The binder covers a mostly helical surface on a DUF4325 domain-containing protein from Clostridium, where hydrophobic side chains lie among charged ones. All structures and binding effects here are computed, not measured.

Target sequence: MKEILVKEVLGVNISAEDAIILKEMMNIDLGNNIVLDFKDIKDVPVAFFSSLLTETICKKGRDYVSEHLVVQNLSDIQAFRRVLLGTSCC

Starting minibinder: SDLDIDVSDLDDEAFKQFILRILRKLRRLMKNEKIPADTRLRIYSAALDVLLDLIRRYRRRHGDDSAEIDDLMRRVSAMRSEVEAELRRRRAS

Structure prediction before any mutation:
Amino acid sequence: MKEILVKEVLGVNISAEDAIILKEMMNIDLGNNIVLDFKDIKDVPVAFFSSLLTETICKKGRDYVSEHLVVQNLSDIQAFRRVLLGTSCC
Amino acid sequence: SDLDIDVSDLDDEAFKQFILRILRKLRRLMKNEKIPADTRLRIYSAALDVLLDLIRRYRRRHGDDSAEIDDLMRRVSAMRSEVEAELRRRRAS
């Protein structure tokens, strides 16, 4: 299990494009279980989670992501859940 | 992957600022000694590859006559080459 303190990787001001950085960090370690800790981050846009997760959901499935990724201290957990549970893959 | 982030509506200056913003965060990551140096370099290398792909695709869609975008691509390419050279040095030691 690997804990990633998101503010240490991306800072506290998150835009959707910051997913590029975190996605690559997760890709290195996604074979392990990952904990993303959003402590001290006030706002995370829905588009950040879309950018972060859509490809993996499409390639490996929602269950894989749910089993290998834990989110902590997120002020709006519903943004994460909407992406995880509602992402449509063509 | 790279299709998850929509840059198609950005003009050259906005696209440049988009890329530079990510590079600033990567530079901050490289200074974070709580993360092992090899891990930081691998993340940086992988992220630079994504940025180069975005720049190439932007150029194809918006015309590849922009000196500003060409310079951006050269700068990111040089950064990637430097990171790869450092990764090779660390493996040789």

The binder meets the target with an N-terminal loop, two helices and the loop connecting them. Each round edits the parent sequence, the best design so far.

## Round 1: I22V

Problem: Ile22, in the binder's first helix, packs against target Glu17 and Ile21. Does I22V weaken binding?

Solution: No, predicted binding looks unaffected, and the parent stays. Valine keeps both contacts, so the extra carbon seems dispensable.

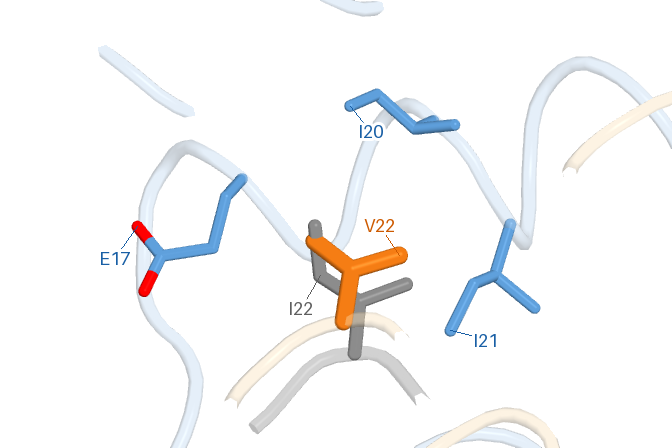
I22V, old side chain gray and new orange, with target Glu17, Ile20 and Ile21 in blue. In every panel, a dashed line is a polar contact in that particular model; a bond that most other predictions lack is treated as absent in the text.

## Round 2: F18L/I22V

Problem: One turn from Ile22, binder Phe18 also rests on target Glu17. Following F18L/I22V, how does binding compare with the parent's?

Solution: It is predicted to be better, and both edits carry forward. Both positions keep their partners, though binder Asn32 loses a hydrogen bond to the target Glu8 backbone. Since I22V alone is neutral, Leu18 probably makes the difference, perhaps fitting better than a ring, at least beside Val22.

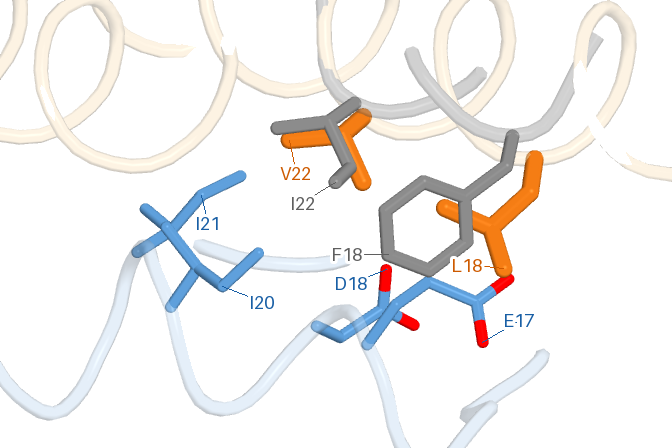
F18L/I22V with target Glu17, Asp18, Ile20 and Ile21.

## Round 3: I5V/L29F

Problem: Binder loop residue Ile5 grazes target Ala16, Glu17, Ile20 and Ser51, while first-helix Leu29 brushes target Val9 and Ile21. With I5V/L29F, is binding tightened or loosened?

Solution: Loosened, by the look of the prediction, so the parent stays. Val5 packs on target Glu17, Phe29 skims target Val9 and Met25, and binder Lys34 gains a salt bridge to target Glu8. These contacts don't explain the decline.

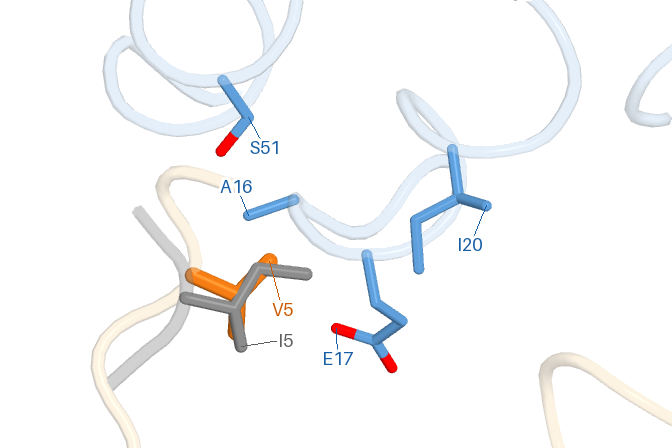
I5V with target Ala16, Glu17, Ile20 and Ser51.

## Round 4: R42M

Problem: Arg42, in the binder's second helix, just reaches target Ile28. If we introduce R42M, what happens to binding?

Solution: Predicted binding stays put, as does the parent. Methionine packs on Ile28, a natural hydrophobic pairing that apparently adds little.

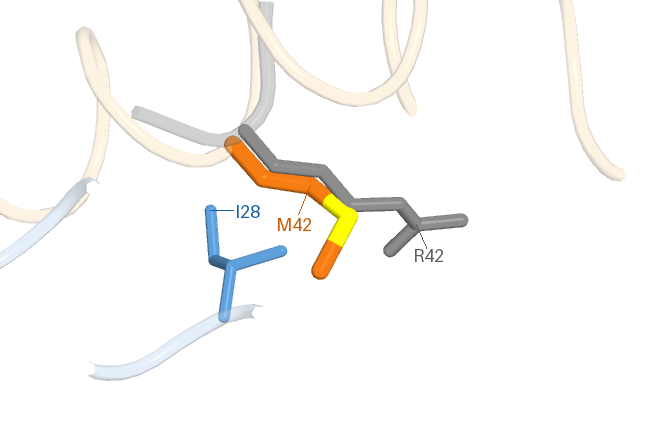
R42M with target Ile28.

## Round 5: L3Y/A47N

Problem: Binder loop residue Leu3 packs on target Ile20, and second-helix Ala47 lightly touches target Ile20 and Glu24. Should L3Y/A47N bind worse than the parent?

Solution: Yes, it is predicted to bind far worse and is dropped. Tyr3 lies against target Ile20 and Lys23. Asn47 packs on target Ile20 and Ile21, hydrogen-bonding to the latter's backbone, while binder Ile43 leaves target Glu24. Either larger side chain may crowd this hydrophobic patch.

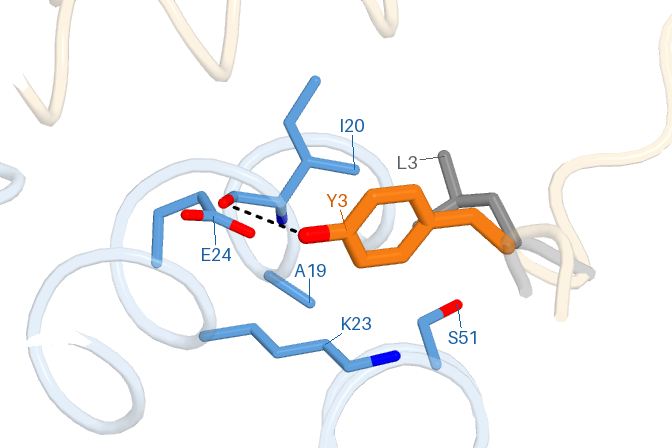
L3Y with target Ala19, Ile20, Lys23, Glu24 and Ser51.

## Round 6: L29D

Problem: Binder Leu29 has only glancing contact with target Val9 and Ile21. Does L29D weaken binding?

Solution: Yes, predicted binding falls sharply, and the edit is discarded. The binder adopts a different pose, with Asp29 near target Asp18. Losing a hydrophobic side chain and bringing negative charges together probably both hurt.

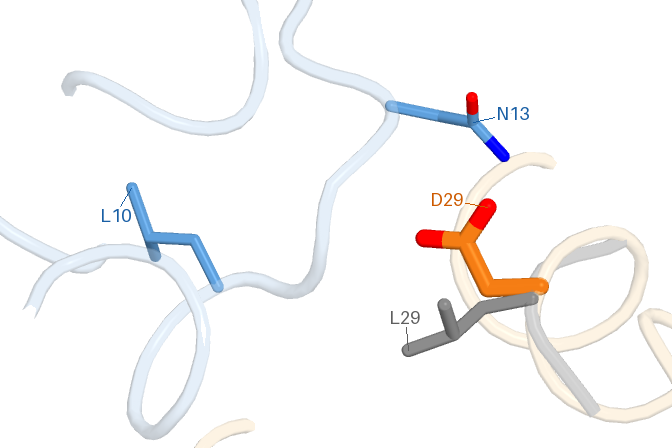
L29D with target Leu10 and Asn13, the old binder superimposed on the new pose.

## Round 7: R42L/A46L

Problem: On the binder's second helix, Arg42 grazes target Ile28 and Ala46 sits against target Glu24. Following R42L/A46L, how does binding compare?

Solution: It is predicted to be comparable, so the parent stays. The leucines pack on those same partners. Binder Asn32 and Lys34 gain polar contacts with target Glu8, but binder Ile35 and Ile43 lose packing on target Met25 and Glu24, respectively. The changes may cancel.

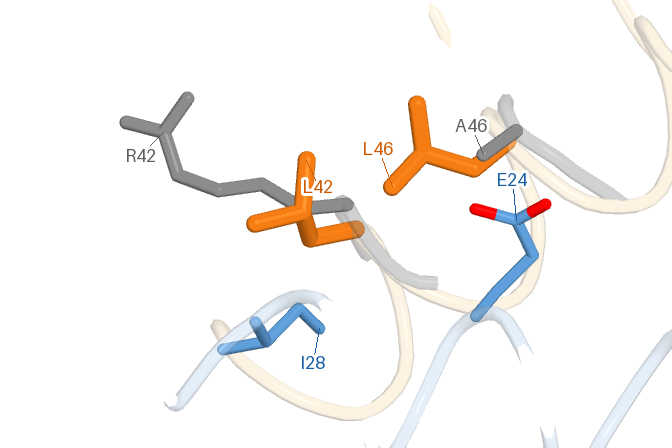
R42L/A46L with target Glu24 and Ile28.

## Round 8: L18H/A47M

Problem: Binder Leu18 rests on target Glu17, and binder Ala47 skims target Ile20 and Glu24. With L18H/A47M, is binding tightened or loosened?

Solution: Greatly loosened, in the prediction, and the parent stays. No reliable pose emerges, so contacts can't explain it. Both variants enlarging Ala47 fare badly, hinting at limited room, though each carries another edit.

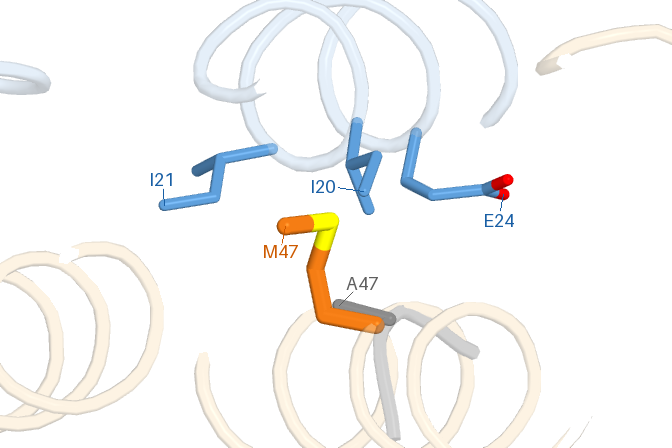
A47M with target Ile20, Ile21 and Glu24, the variant superimposed on the earlier design's pose.

## Round 9: L18F/A46H

Problem: Binder Leu18 and Ala46 lie against target Glu17 and Glu24, respectively. What happens to binding if we introduce L18F/A46H?

Solution: Predicted binding decreases greatly, and neither edit is kept. Phe18 still packs on Glu17, and His46 adds a hydrogen bond to Glu24. Undoing F18L plausibly costs something, but histidine's share is unknown.

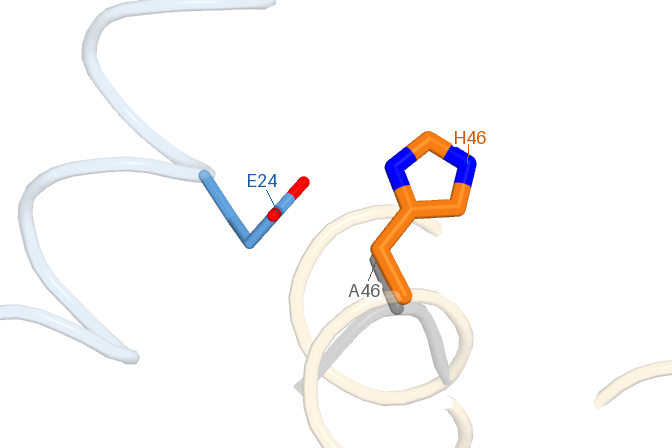
A46H with target Glu24.

## Round 10: L51R

Problem: Leu51, in the binder's second helix, makes slight contact with target Ile20. Should L51R bind worse than the parent?

Solution: Yes, far worse by the prediction, so the parent stays. Arginine only grazes target Glu17, forming no salt bridge. Binder Arg42 settles on target Ile28, but binder Leu18 loses Glu17. The long, charged side chain may disturb the packing between the binder's helices.

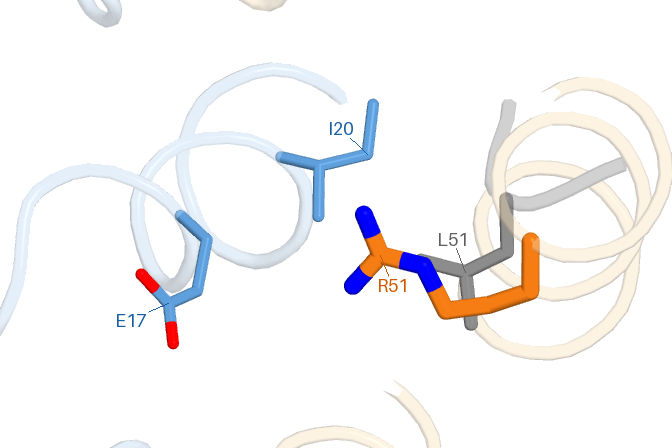
L51R with target Glu17 and Ile20.

## Round 11: D2N/I5L

Problem: In the binder's N-terminal loop, Asp2 lies near the like-charged target Glu55, and Ile5 brushes target Ala16, Glu17, Ile20 and Ser51. Does D2N/I5L weaken binding?

Solution: No, it strengthens predicted binding, giving a new parent. Asn2 lightly touches target Lys23 and Glu55, and Leu5 packs on target Ala16 and Glu17. Binder Ser1 and Asn32 gain hydrogen bonds to target Glu55 and the Glu8 backbone, respectively. Relieved repulsion, closer packing or both could be responsible.

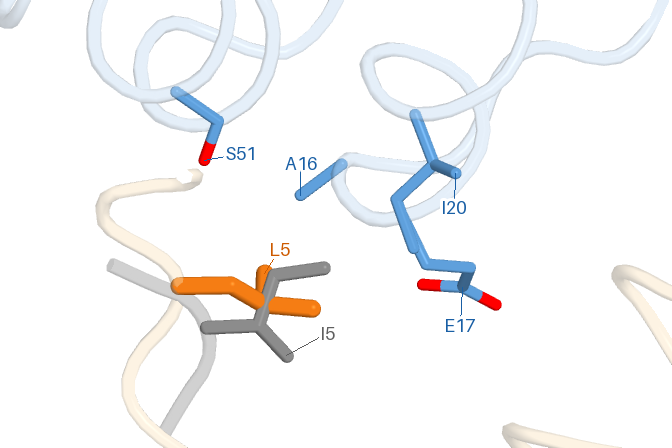
I5L with target Ala16, Glu17, Ile20 and Ser51.

## Round 12: L3M/L26M

Problem: Binder Leu3 packs on target Ile20 and Ser51, and first-helix Leu26 on target Ile21. Following L3M/L26M, how does binding compare?

Solution: It is computed to be similar, and the parent stays. Met26 keeps Ile21, while Met3 finds no lasting partner and binder Ser1 loses its hydrogen bond. Binder Leu5 now reaches target Ile20, perhaps compensating.

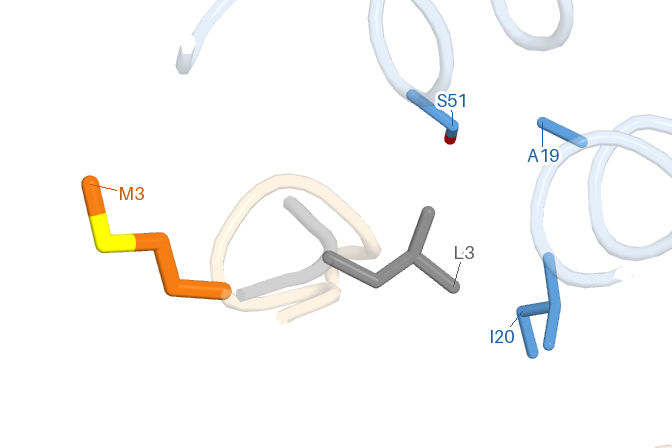
L3M with target Ala19, Ile20 and Ser51.

## Round 13: L3V

Problem: Binder Leu3 again starts against target Ile20 and Ser51. With L3V, is binding tightened or loosened?

Solution: Tightened, according to the model, and the edit carries forward. Valine keeps both partners and adds target Ala19 and Lys23. Binder Asp4 gains a backbone-to-backbone hydrogen bond with target Ser51, although binder Ser1 loses its bond to target Glu55. The shorter side chain probably lets the loop settle closer.

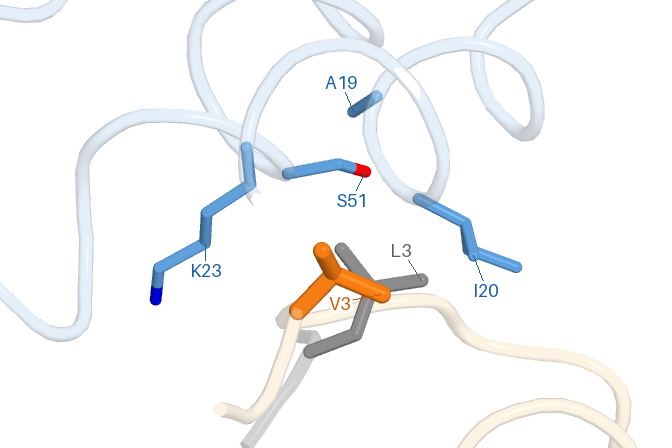
L3V with target Ala19, Ile20, Lys23 and Ser51.

## Round 14: I43V/A46G

Problem: On the binder's second helix, Ile43 packs on target Glu24, Met25 and Ile28, and Ala46 on Glu24. If we introduce I43V/A46G, what happens to binding?

Solution: Predicted binding increases, and this becomes the parent. Val43 keeps Glu24 and Met25, while Gly46 scarcely meets Glu24. Binder Thr39 gains packing on target Met25, and binder Asn32 a hydrogen bond to target Glu8. Less bulk may let the helix seat better, though neither edit is tested alone.

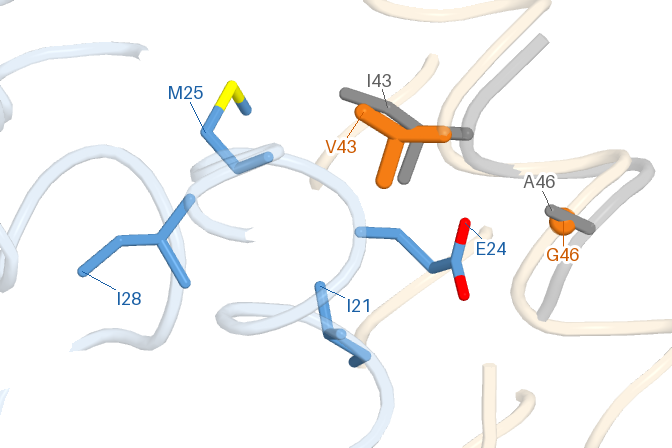
I43V/A46G with target Ile21, Glu24, Met25 and Ile28.

## Round 15: L5I/V50T

Problem: Binder Leu5 rests on target Ala16 and Glu17, and second-helix Val50 on target Ile20. Should L5I/V50T bind worse than the parent?

Solution: No, it is predicted to bind about the same, and the parent stays. Both new residues pack on Ile20, while binder Asp4 and Ile35 lose target Thr54 and Met25, respectively. Similar side-chain sizes may explain the tolerance.

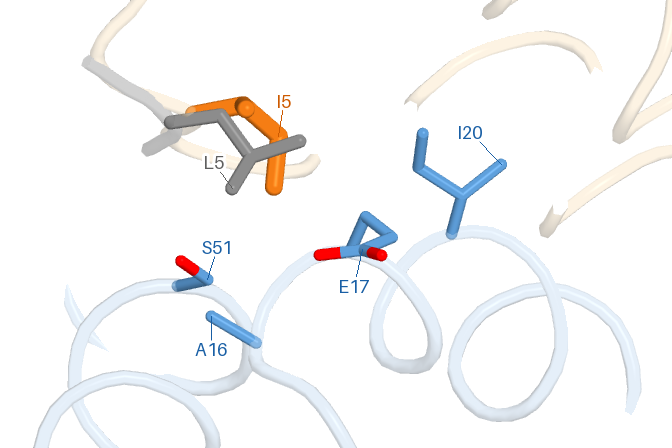
L5I with target Ala16, Glu17, Ile20 and Ser51.

## Round 16: L5Q/I35K

Problem: Binder Leu5 covers target Ala16 and Glu17, and connecting-loop Ile35 packs on target Met25. Does L5Q/I35K weaken binding?

Solution: Yes, predicted binding weakens, and the parent stays. Neither new residue holds a steady contact. Binder Leu29 picks up Met25, but binder Val3 loses target Ala19 and Ile20, and binder Asn2 loses a backbone hydrogen bond with target Lys23. Polar side chains probably suit one or both sites poorly.

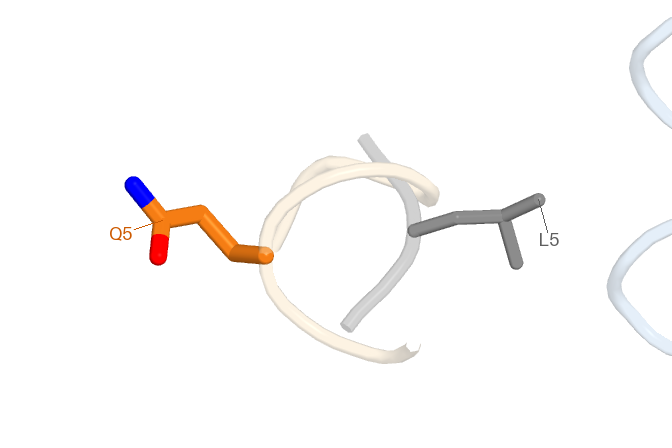
L5Q, the old binder superimposed on the new pose, with no target residue near enough to draw.

## What this target wants

The best design, from round 14, carries D2N/L3V/I5L/F18L/I22V/I43V/A46G. It has a confidently modelled interface and is predicted to bind far better than the start.

Final sequence: SNVDLDVSDLDDEAFKQLILRVLRKLRRLMKNEKIPADTRLRVYSGALDVLLDLIRRYRRRHGDDSAEIDDLMRRVSAMRSEVEAELRRRRAS

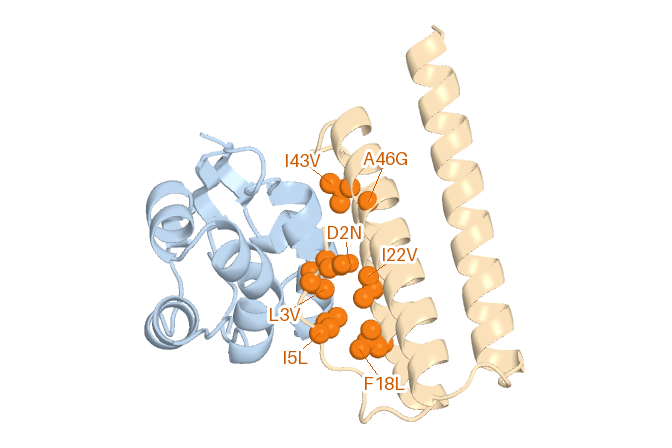
The final complex, target pale blue and binder pale orange, with side chains differing from the start as orange spheres.

The predictions favor modest, mostly hydrophobic side chains along the target's Ala16 to Met25 stretch. The binder's loop does best with valine at 3, leucine or isoleucine at 5 and a neutral residue at 2, while Asp4 hydrogen-bonds to target Ser51. Binder Leu18 and Val22 cover target Glu17, binder Val22, Leu26 and Val50 cover the target's Ile20/Ile21 pair, and binder Ile35, Thr39 and Val43 meet target Met25. Valine at 43 with glycine at 46 is favored as a pair, while position 42 is permissive.

The polar contacts, never edited directly, come from binder Arg21 and Lys25, which form salt bridges with target Glu17 and Asp18, and from binder Asn32 and Lys34 at target Glu8.

The predictions argue against aspartate at binder position 29 and arginine at 51, where leucine touches the target only lightly yet seems to matter. On weaker evidence from paired edits, they also disfavor rings at 3 and 18, larger residues at 47, and polar residues at 5 and 35.